Recognition of a Roadblock/LC7 domain by an antibody Fv

An arginine projects from a helix of the target, a Roadblock/LC7 domain-containing protein from Flavobacteriaceae, and meets two aspartates of the starting antibody Fv. All structures and binding effects here are computed, and none has been tested experimentally.

Target sequence: MPKPIDLDALIEDIDVECGFIFDSDGVLEESMYLDLSENFAAMSSMITTMCREIAEDFELGEIDNIILNAQSGLFVVKKVEEDRYLGVVTYDSSKLALIHRRLQSLFQETEA

Starting Fv: VH: QITLKESGPTLVKPTQTLTLTCTFSGFSLNFDVTEDSWIRQPPGKALEWLASIFWNDIKAYNPSLKSRLTVTKDTSKNQVVLTMTNMDPVDTATYYCARLDLDGSWYWGQGTLVTVSS VL: DIQMTQSPSSLSTSVGDRVTITCRASQDIIFLVAWYQQKPGKAPKLLIYDASKLQSGVASRFSGSGSGTDFTFTISSLQPEDVATYFCQQDKSKSLTFGQGTKLEIK

Co-folded model of the target and the binder:
Amino acid sequence: MPKPIDLDALIEDIDVECGFIFDSDGVLEESMYLDLSENFAAMSSMITTMCREIAEDFELGEIDNIILNAQSGLFVVKKVEEDRYLGVVTYDSSKLALIHRRLQSLFQETEA
Amino acid sequence: QITLKESGPTLVKPTQTLTLTCTFSGFSLNFDVTEDSWIRQPPGKALEWLASIFWNDIKAYNPSLKSRLTVTKDTSKNQVVLTMTNMDPVDTATYYCARLDLDGSWYWGQGTLVTVSS
Amino acid sequence: DIQMTQSPSSLSTSVGDRVTITCRASQDIIFLVAWYQQKPGKAPKLLIYDASKLQSGVASRFSGSGSGTDFTFTISSLQPEDVATYFCQQDKSKSLTFGQGTKLEIK
């Protein structure tokens, strides 16, 4: 049974624009404030798979998160369980450390 | 480990402009995603935040001092520069630079005492 | 602007005692609090970040806990070298704020 994620509370805490949860096959579990969320889940799963393969080829270990830093914002994908990912988007890229620290706290504590 | 060093004048006359430089050295395994801050401490008093500059060149200033402050970054020199105009004896303090890294850890310089007197 | 209210302002206790210092934030800062030690004439030394994470090279007798608005810093067994002033700091907002400090002395 997957652990519940309170997406609304998470979005409020880090003040991001939207969030969504998807699996490695690109199946959307839940989304908040995101149009075309099923398309984004599919695209994000392909990116995650390619990044994981690159990480294996370079011997970097398991993917923990993916950070896309663009001119006007951030897209962050966090692996939350073996087959479960959380994506968030913000238009304030100065929030990268806040987002990273919050996501690590919420999900790294379950692994300790 | 990254280290920070503040440099600039230690004595400034009232009304003059203070320019302080923070120079970063050392190796970090984190991304170059940083928040660099200037913080001062008057003798015997609490710490007071002055200004910050982020890795993406966004800046933030203490509202009570904003008209007097400018923070800039020169990534080619690994430096962050604070300029504070119209110095007054009440601005006498130890001035620190500090860096927040991606993992939430703060690194501080040793500070430089700036005395404002005629 | 997030106010950090620290308690107590001073504390005098014996070597080996447990020391507890608290900070309250004027609004929810999740876990985004750091704890510092500062000795006279020296820069602040980071002990605890993100409420409970021990900085590398810091003794294990120092710890932190809390979330939301109420945060606690603990020294499990006070040592003579722990005489200092201790501060909390929030970095949830871009406008950083600090507690006024707790001066710790040994009886």

The prefixes H: and L: mark the binder's heavy and light chains, and target residues carry no prefix. Numbering is sequential along each chain. The arginine is Arg101, paired with L:Asp50 and L:Asp91. Nearby, Leu96, Ala97 and Leu98 offer a nonpolar surface, while Asp92, Ser93 and Ser94 form a polar edge. Each variant is built on the best design so far, called the baseline, and compared with it.

1. Once H:Leu102Met is introduced, the Fv is predicted to bind more tightly. This CDR-H3 position rests against Leu96, Ala97 and His100 both before and after, so the flexible, unbranched methionine may simply fit the same surface better. H:Asn56 and H:Ile58 also come into contact with Ser94. The substitution is carried forward.

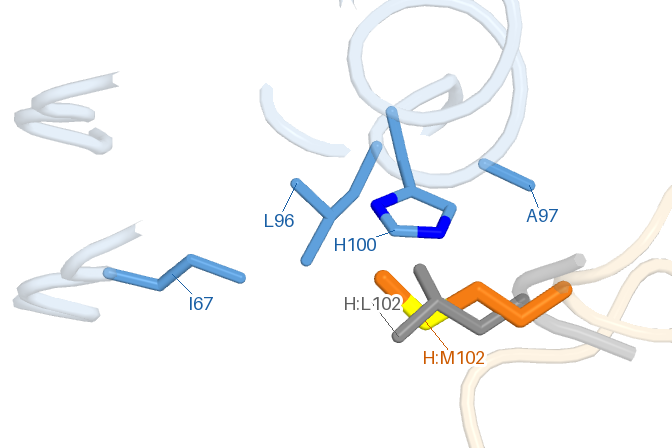
H:Leu102Met beside Ile67, Leu96, Ala97 and His100, with the old side chain gray, the new one orange and target residues blue. Only one of the repeated predictions is pictured each time, with dashes for its possible hydrogen bonds; a bond that most other predictions lack is treated as absent in the text.

2. The complex with the H:Phe54Tyr/L:Lys94Glu variant is modeled as far weaker than the baseline. Beforehand, H:Phe54 in CDR-H2 lies against Ser94 and Lys95, and L:Lys94 in CDR-L3 forms a salt bridge to Asp92 and a hydrogen bond to Ser94. The variant cannot be placed reliably. Glutamate plausibly repels Asp92, but its effect cannot be separated from the tyrosine's.

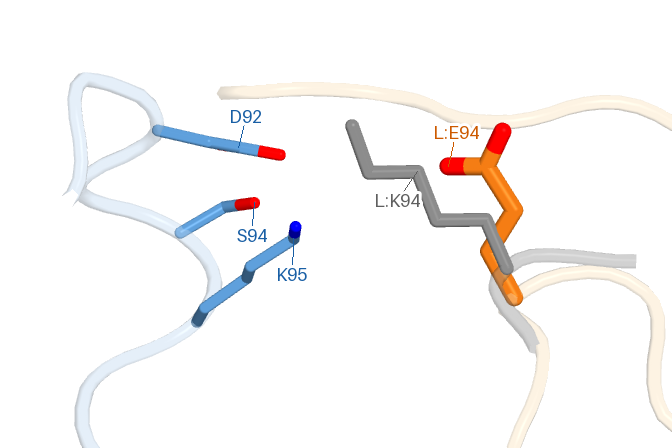
L:Lys94Glu with Asp92, Ser94 and Lys95.

3. For L:Lys94His, the predicted effect on binding is strongly unfavorable. No dependable binding geometry emerges, even with H:Phe54 intact. Histidine is shorter than lysine and mostly neutral, which suggests that pairing with Asp92 takes both reach and positive charge.

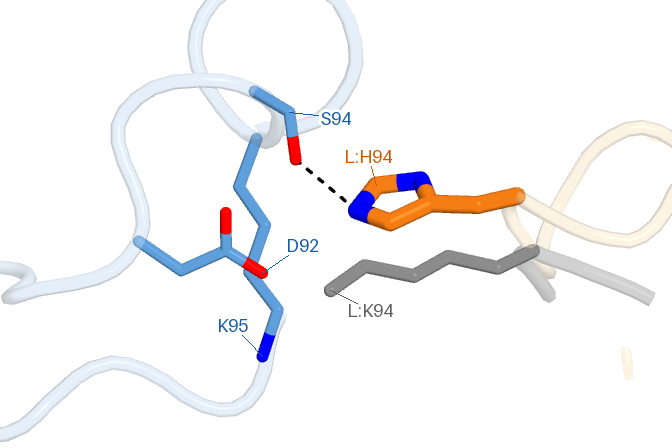
L:Lys94His with Asp92, Ser94 and Lys95.

4. If the binder undergoes H:Leu100Phe/L:Ile30Leu, its complex is expected to form far less readily. In the baseline, H:Leu100 in CDR-H3 only grazes Arg101, and L:Ile30 in CDR-L1 contacts Asp13 and Arg102. Either added bulk or altered branching could disturb the fit, but the model is too uncertain to say which.

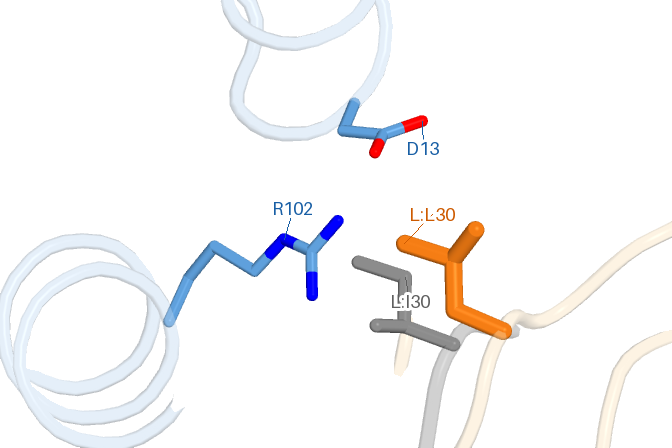
L:Ile30Leu laid onto the earlier design's pose, with Asp13 and Arg102.

5. Carrying H:Leu100Tyr/L:Leu32Phe, the Fv is predicted to bind far worse than the baseline. Aromatic rings replace the heavy-chain leucine near Arg101 and the CDR-L1 leucine that touches Leu98. Crowding is possible, although the variant yields no trustworthy contacts and neither substitution is isolated.

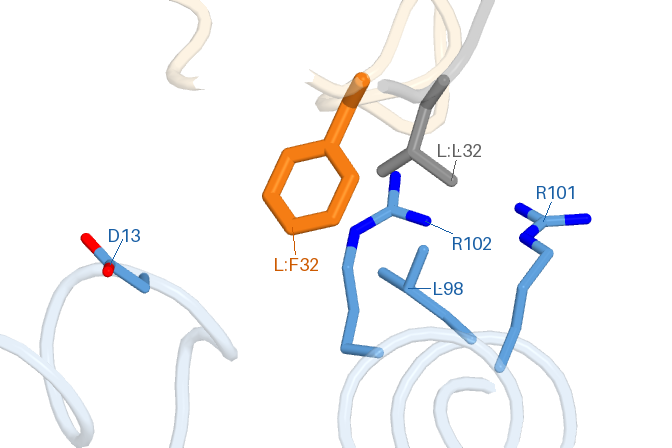
L:Leu32Phe with Asp13, Leu98, Arg101 and Arg102.

6. The H:Ile58Thr variant shows improved binding in the model. Both side chains sit against Ser94 from CDR-H2. Threonine keeps the branched shape while being smaller and more polar, which may suit this serine-bearing edge, though no new contact explains the gain. H:Thr58 joins the baseline.

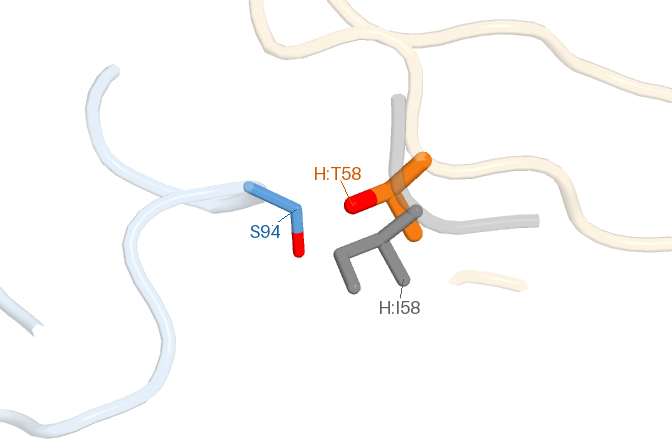
H:Ile58Thr beside Ser94.

7. Once H:Asp103Tyr/L:Phe31Ile is introduced, predicted binding becomes much weaker. The CDR-H3 aspartate only brushes His100 and Arg101, whereas tyrosine settles against His100. In CDR-L1, phenylalanine spans Arg101, Arg102 and Ser105, but isoleucine retains only Arg102. Reduced coverage and the loss of an acid near a basic surface may both contribute, despite a new hydrogen bond from L:Lys53 to Ser105.

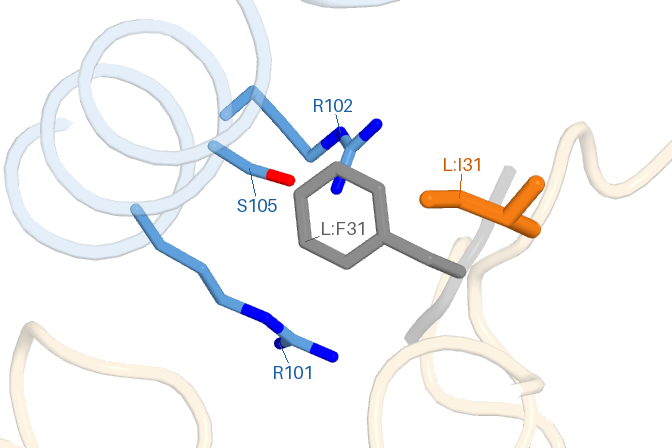
L:Phe31Ile with Arg101, Arg102 and Ser105.

8. The complex with the L:Phe31Ile variant is computed to be less tight than the baseline. Isoleucine now touches Ser105 and neither arginine, so it seems unable to span this stretch of helix. The loss is milder than in variant 7, implying that H:Asp103Tyr adds a penalty there.

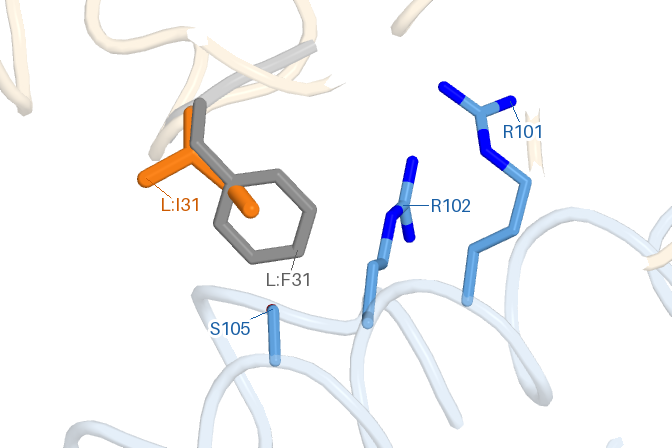
The single substitution L:Phe31Ile with Arg101, Arg102 and Ser105.

9. For H:Glu35Gly/H:Asp103Tyr, the binding prediction is strongly unfavorable. Glycine removes the CDR-H1 side chain that lies along Lys95 and forms a salt bridge with it, while tyrosine replaces the acid near Arg101. Lost charge complementarity is a reasonable inference, but the variant has no reliable orientation in which to check it.

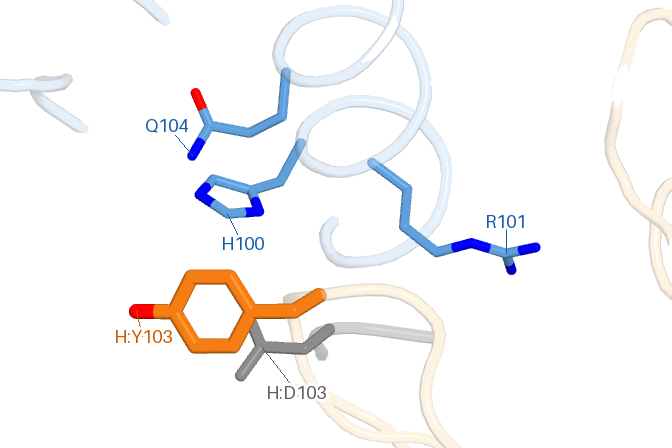
H:Asp103Tyr with His100, Arg101 and Gln104.

10. If the binder undergoes H:Asn56Asp/L:Leu32Phe, its complex is expected to form more readily. In CDR-H2, aspartate keeps asparagine's hydrogen bond to Ser93 and contact with Ser94, then adds packing against Ser93 and a hydrogen bond to the Ser94 backbone, despite the like charge of nearby Asp92. Phenylalanine keeps Leu98 and takes over the Arg101 contact from L:Phe31, and L:Lys92 gains a hydrogen bond to the Asp13 backbone. Both substitutions are carried forward, and neither can be credited alone. The acceptance of L:Phe32 here casts suspicion on H:Tyr100 in variant 5.

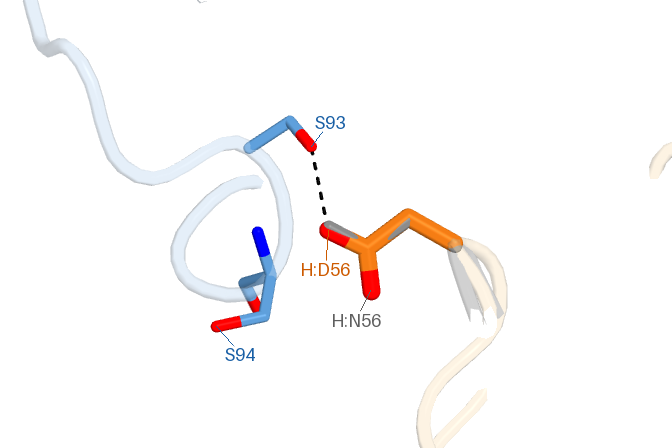
H:Asn56Asp beside Ser93 and Ser94.

11. Carrying H:Asp56Tyr, the Fv is predicted to bind far worse than the baseline. Tyrosine makes only glancing contact with Asn69 and Ser93, and the aspartate's hydrogen bonds disappear. H:Thr58 also leaves Ser94, and L:Lys92 releases the Asp13 backbone. The ring appears too large for a place where a short polar group approaches the main chain.

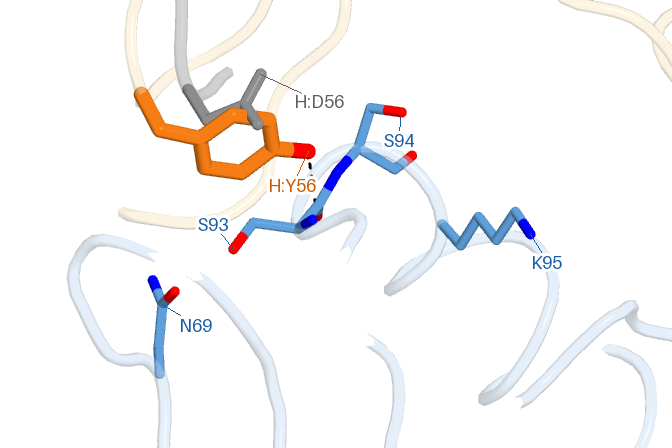
H:Asp56Tyr with Asn69, Ser93, Ser94 and Lys95.

12. The H:Asp56Ser/H:Thr58Ile variant shows reduced binding in the model. Serine preserves the hydrogen bond to Ser93 but gives up the packing and the bond to the Ser94 backbone. Isoleucine still touches Ser94, yet reverses the favorable substitution of variant 6. Both may contribute, and a new contact between H:Trp55 and Leu74 does not compensate.

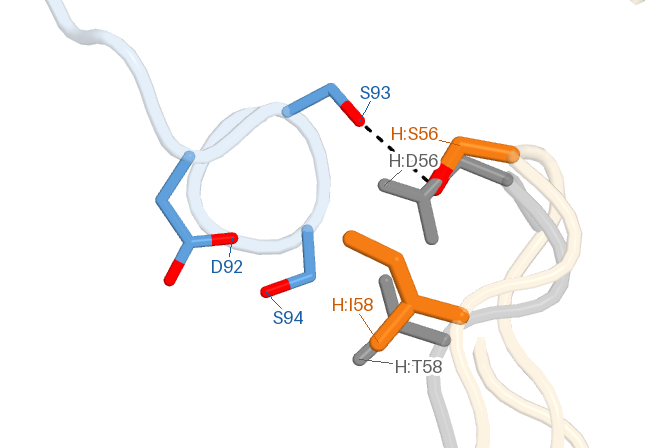
H:Asp56Ser/H:Thr58Ile with Asp92, Ser93 and Ser94.

13. Once L:Phe32Ala is introduced, the Fv is expected to be a much weaker binder. The ring covers Leu98 and Arg101, whereas the methyl group leaves both and scarcely reaches Arg102. Although the heavy chain picks up contacts, including H:Leu100 with Leu98, this position seems to need substantial nonpolar bulk.

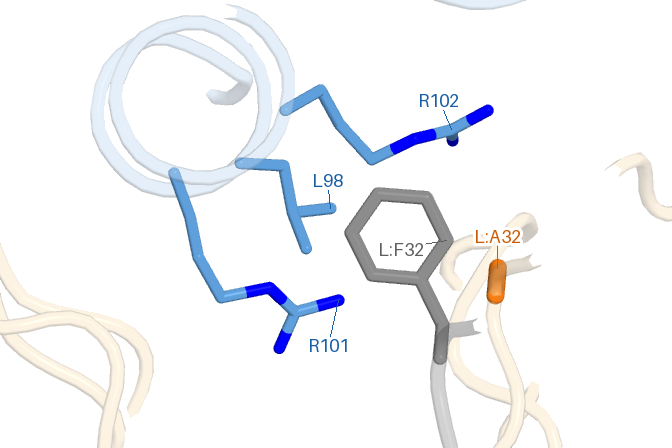
L:Phe32Ala with Leu98, Arg101 and Arg102.

14. The complex with the L:Lys92Thr variant is modeled as far less tight than the baseline. This CDR-L3 position loses its hydrogen bond to the Asp13 backbone, and threonine merely skims Leu98 and Arg102. The Fv shifts on the target, and L:Phe31 parts from Arg102. The long, charged lysine may therefore help set the orientation, beyond supplying that bond.

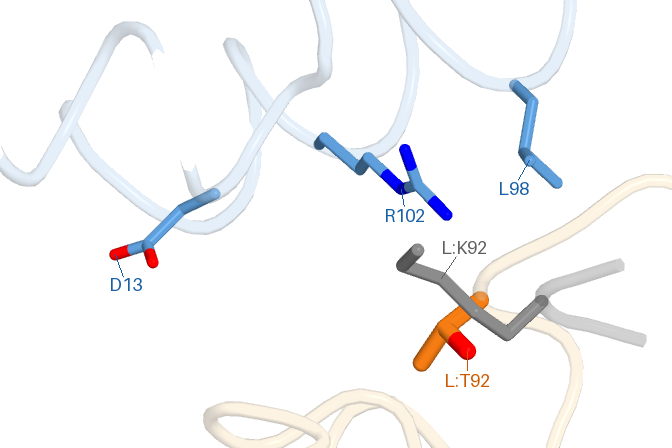
L:Lys92Thr with Asp13, Leu98 and Arg102.

15. For H:Trp55Asn/L:Lys94Asn, the computed effect on binding is strongly unfavorable. In CDR-H2, asparagine keeps tryptophan's hydrogen bond to the Ser93 backbone, but trades broad packing over Asn69, Ser93 and Leu96 for contact with Ser94. The light-chain asparagine holds neither Asp92 nor Ser94. The binder moves and H:Met102 leaves Leu96, consistent with two anchors weakening together.

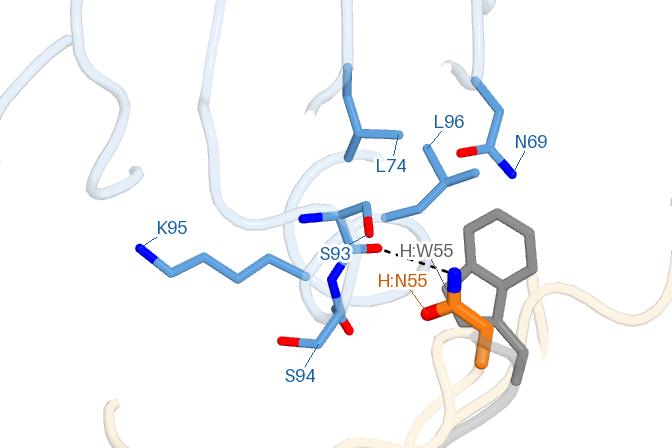
H:Trp55Asn with Asn69, Leu74, Ser93, Ser94, Lys95 and Leu96.

16. If the binder undergoes L:Phe31Asp, its complex is predicted to form about as readily. Packing against Arg102 and Ser105 gives way to a salt bridge with the former and a hydrogen bond with the latter. L:Phe32 gains contact with Arg102 and L:Lys53 bonds to Ser105, while L:Lys92 loses its bond to Asp13. The exchanges apparently balance, and the baseline keeps phenylalanine.

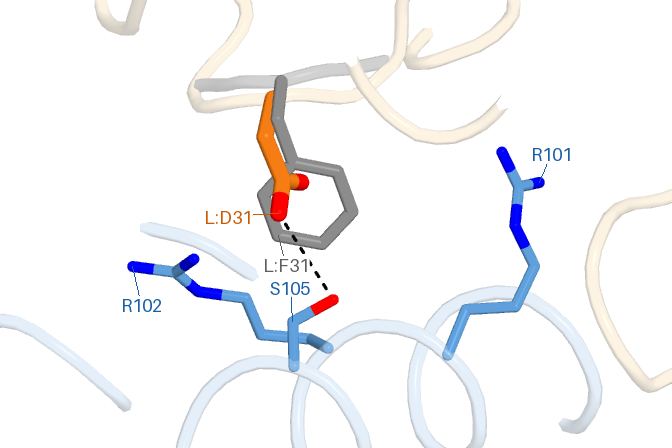
L:Phe31Asp with Arg101, Arg102 and Ser105.

17. Carrying L:Phe32His, the Fv is expected to bind far worse than the baseline. The model settles on no credible arrangement, so the new contacts are unknown. A smaller, more polar ring is presumably a poor replacement against Leu98 and Arg101, suggesting that aromatic character alone is insufficient.

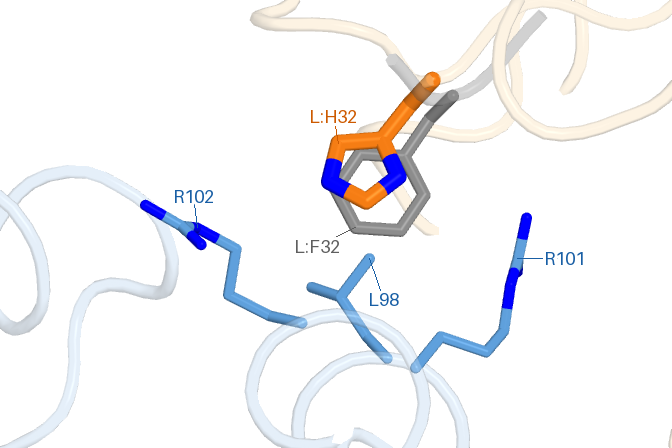
L:Phe32His laid onto the earlier design's pose, with Leu98, Arg101 and Arg102.

18. The H:Leu100Tyr/L:Phe32Met variant shows greatly reduced binding in the model. Unlike the peripheral leucine, tyrosine presses against Ala97 and Arg101 and hydrogen-bonds to His100. Methionine touches Arg101 and Arg102 but abandons Leu98. As the binder shifts, Arg101 loses its salt bridge to L:Asp50 and gains one to H:Glu35, and H:Met102 leaves Leu96. The new contacts seem to displace better ones, though neither substitution is isolated.

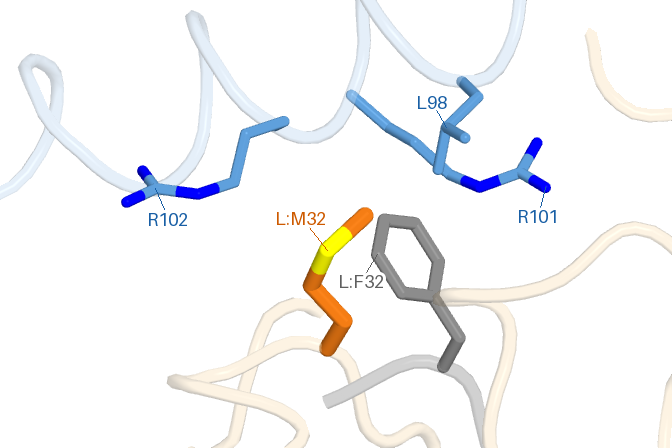
L:Phe32Met with Leu98, Arg101 and Arg102.

The best design overall is variant 10, which carries H:Asn56Asp/H:Ile58Thr/H:Leu102Met/L:Leu32Phe. It is predicted to bind far better than the starting Fv, with a confidently modeled interface.

Final Fv: VH: QITLKESGPTLVKPTQTLTLTCTFSGFSLNFDVTEDSWIRQPPGKALEWLASIFWDDTKAYNPSLKSRLTVTKDTSKNQVVLTMTNMDPVDTATYYCARLDMDGSWYWGQGTLVTVSS VL: DIQMTQSPSSLSTSVGDRVTITCRASQDIIFFVAWYQQKPGKAPKLLIYDASKLQSGVASRFSGSGSGTDFTFTISSLQPEDVATYFCQQDKSKSLTFGQGTKLEIK

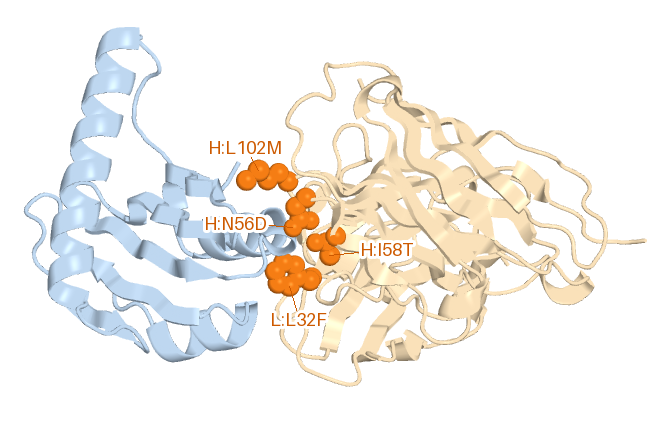
The whole final complex, with the target pale blue, the binder pale orange and side chains that differ from the start as orange spheres.

The predictions favor a binder that covers the target's nonpolar center, with H:Trp55 and H:Val33 on Leu96, flexible H:Met102 across Leu96, Ala97 and His100, and the hydrophobic ring of L:Phe32 against Leu98 and Arg101. At Ser93 and Ser94 they favor the short polar side chains H:Asp56 and H:Thr58, alongside H:Phe54. Long, positive side chains are preferred at L:Lys94, facing Asp92, and L:Lys92, near Asp13. L:Asp50 and L:Asp91 pair with Arg101, although no variant replaces them. Either L:Phe31 or L:Asp31 can engage Arg102 and Ser105 together, which isoleucine does not.

The same predictions argue against replacing either CDR-L3 lysine, placing a bulky ring at H:Asp56, or exchanging L:Phe32 for a small or polar residue. Aromatic replacements for H:Leu100 and removal of the acids H:Glu35 and H:Asp103 also look unfavorable, though that evidence comes only from paired substitutions.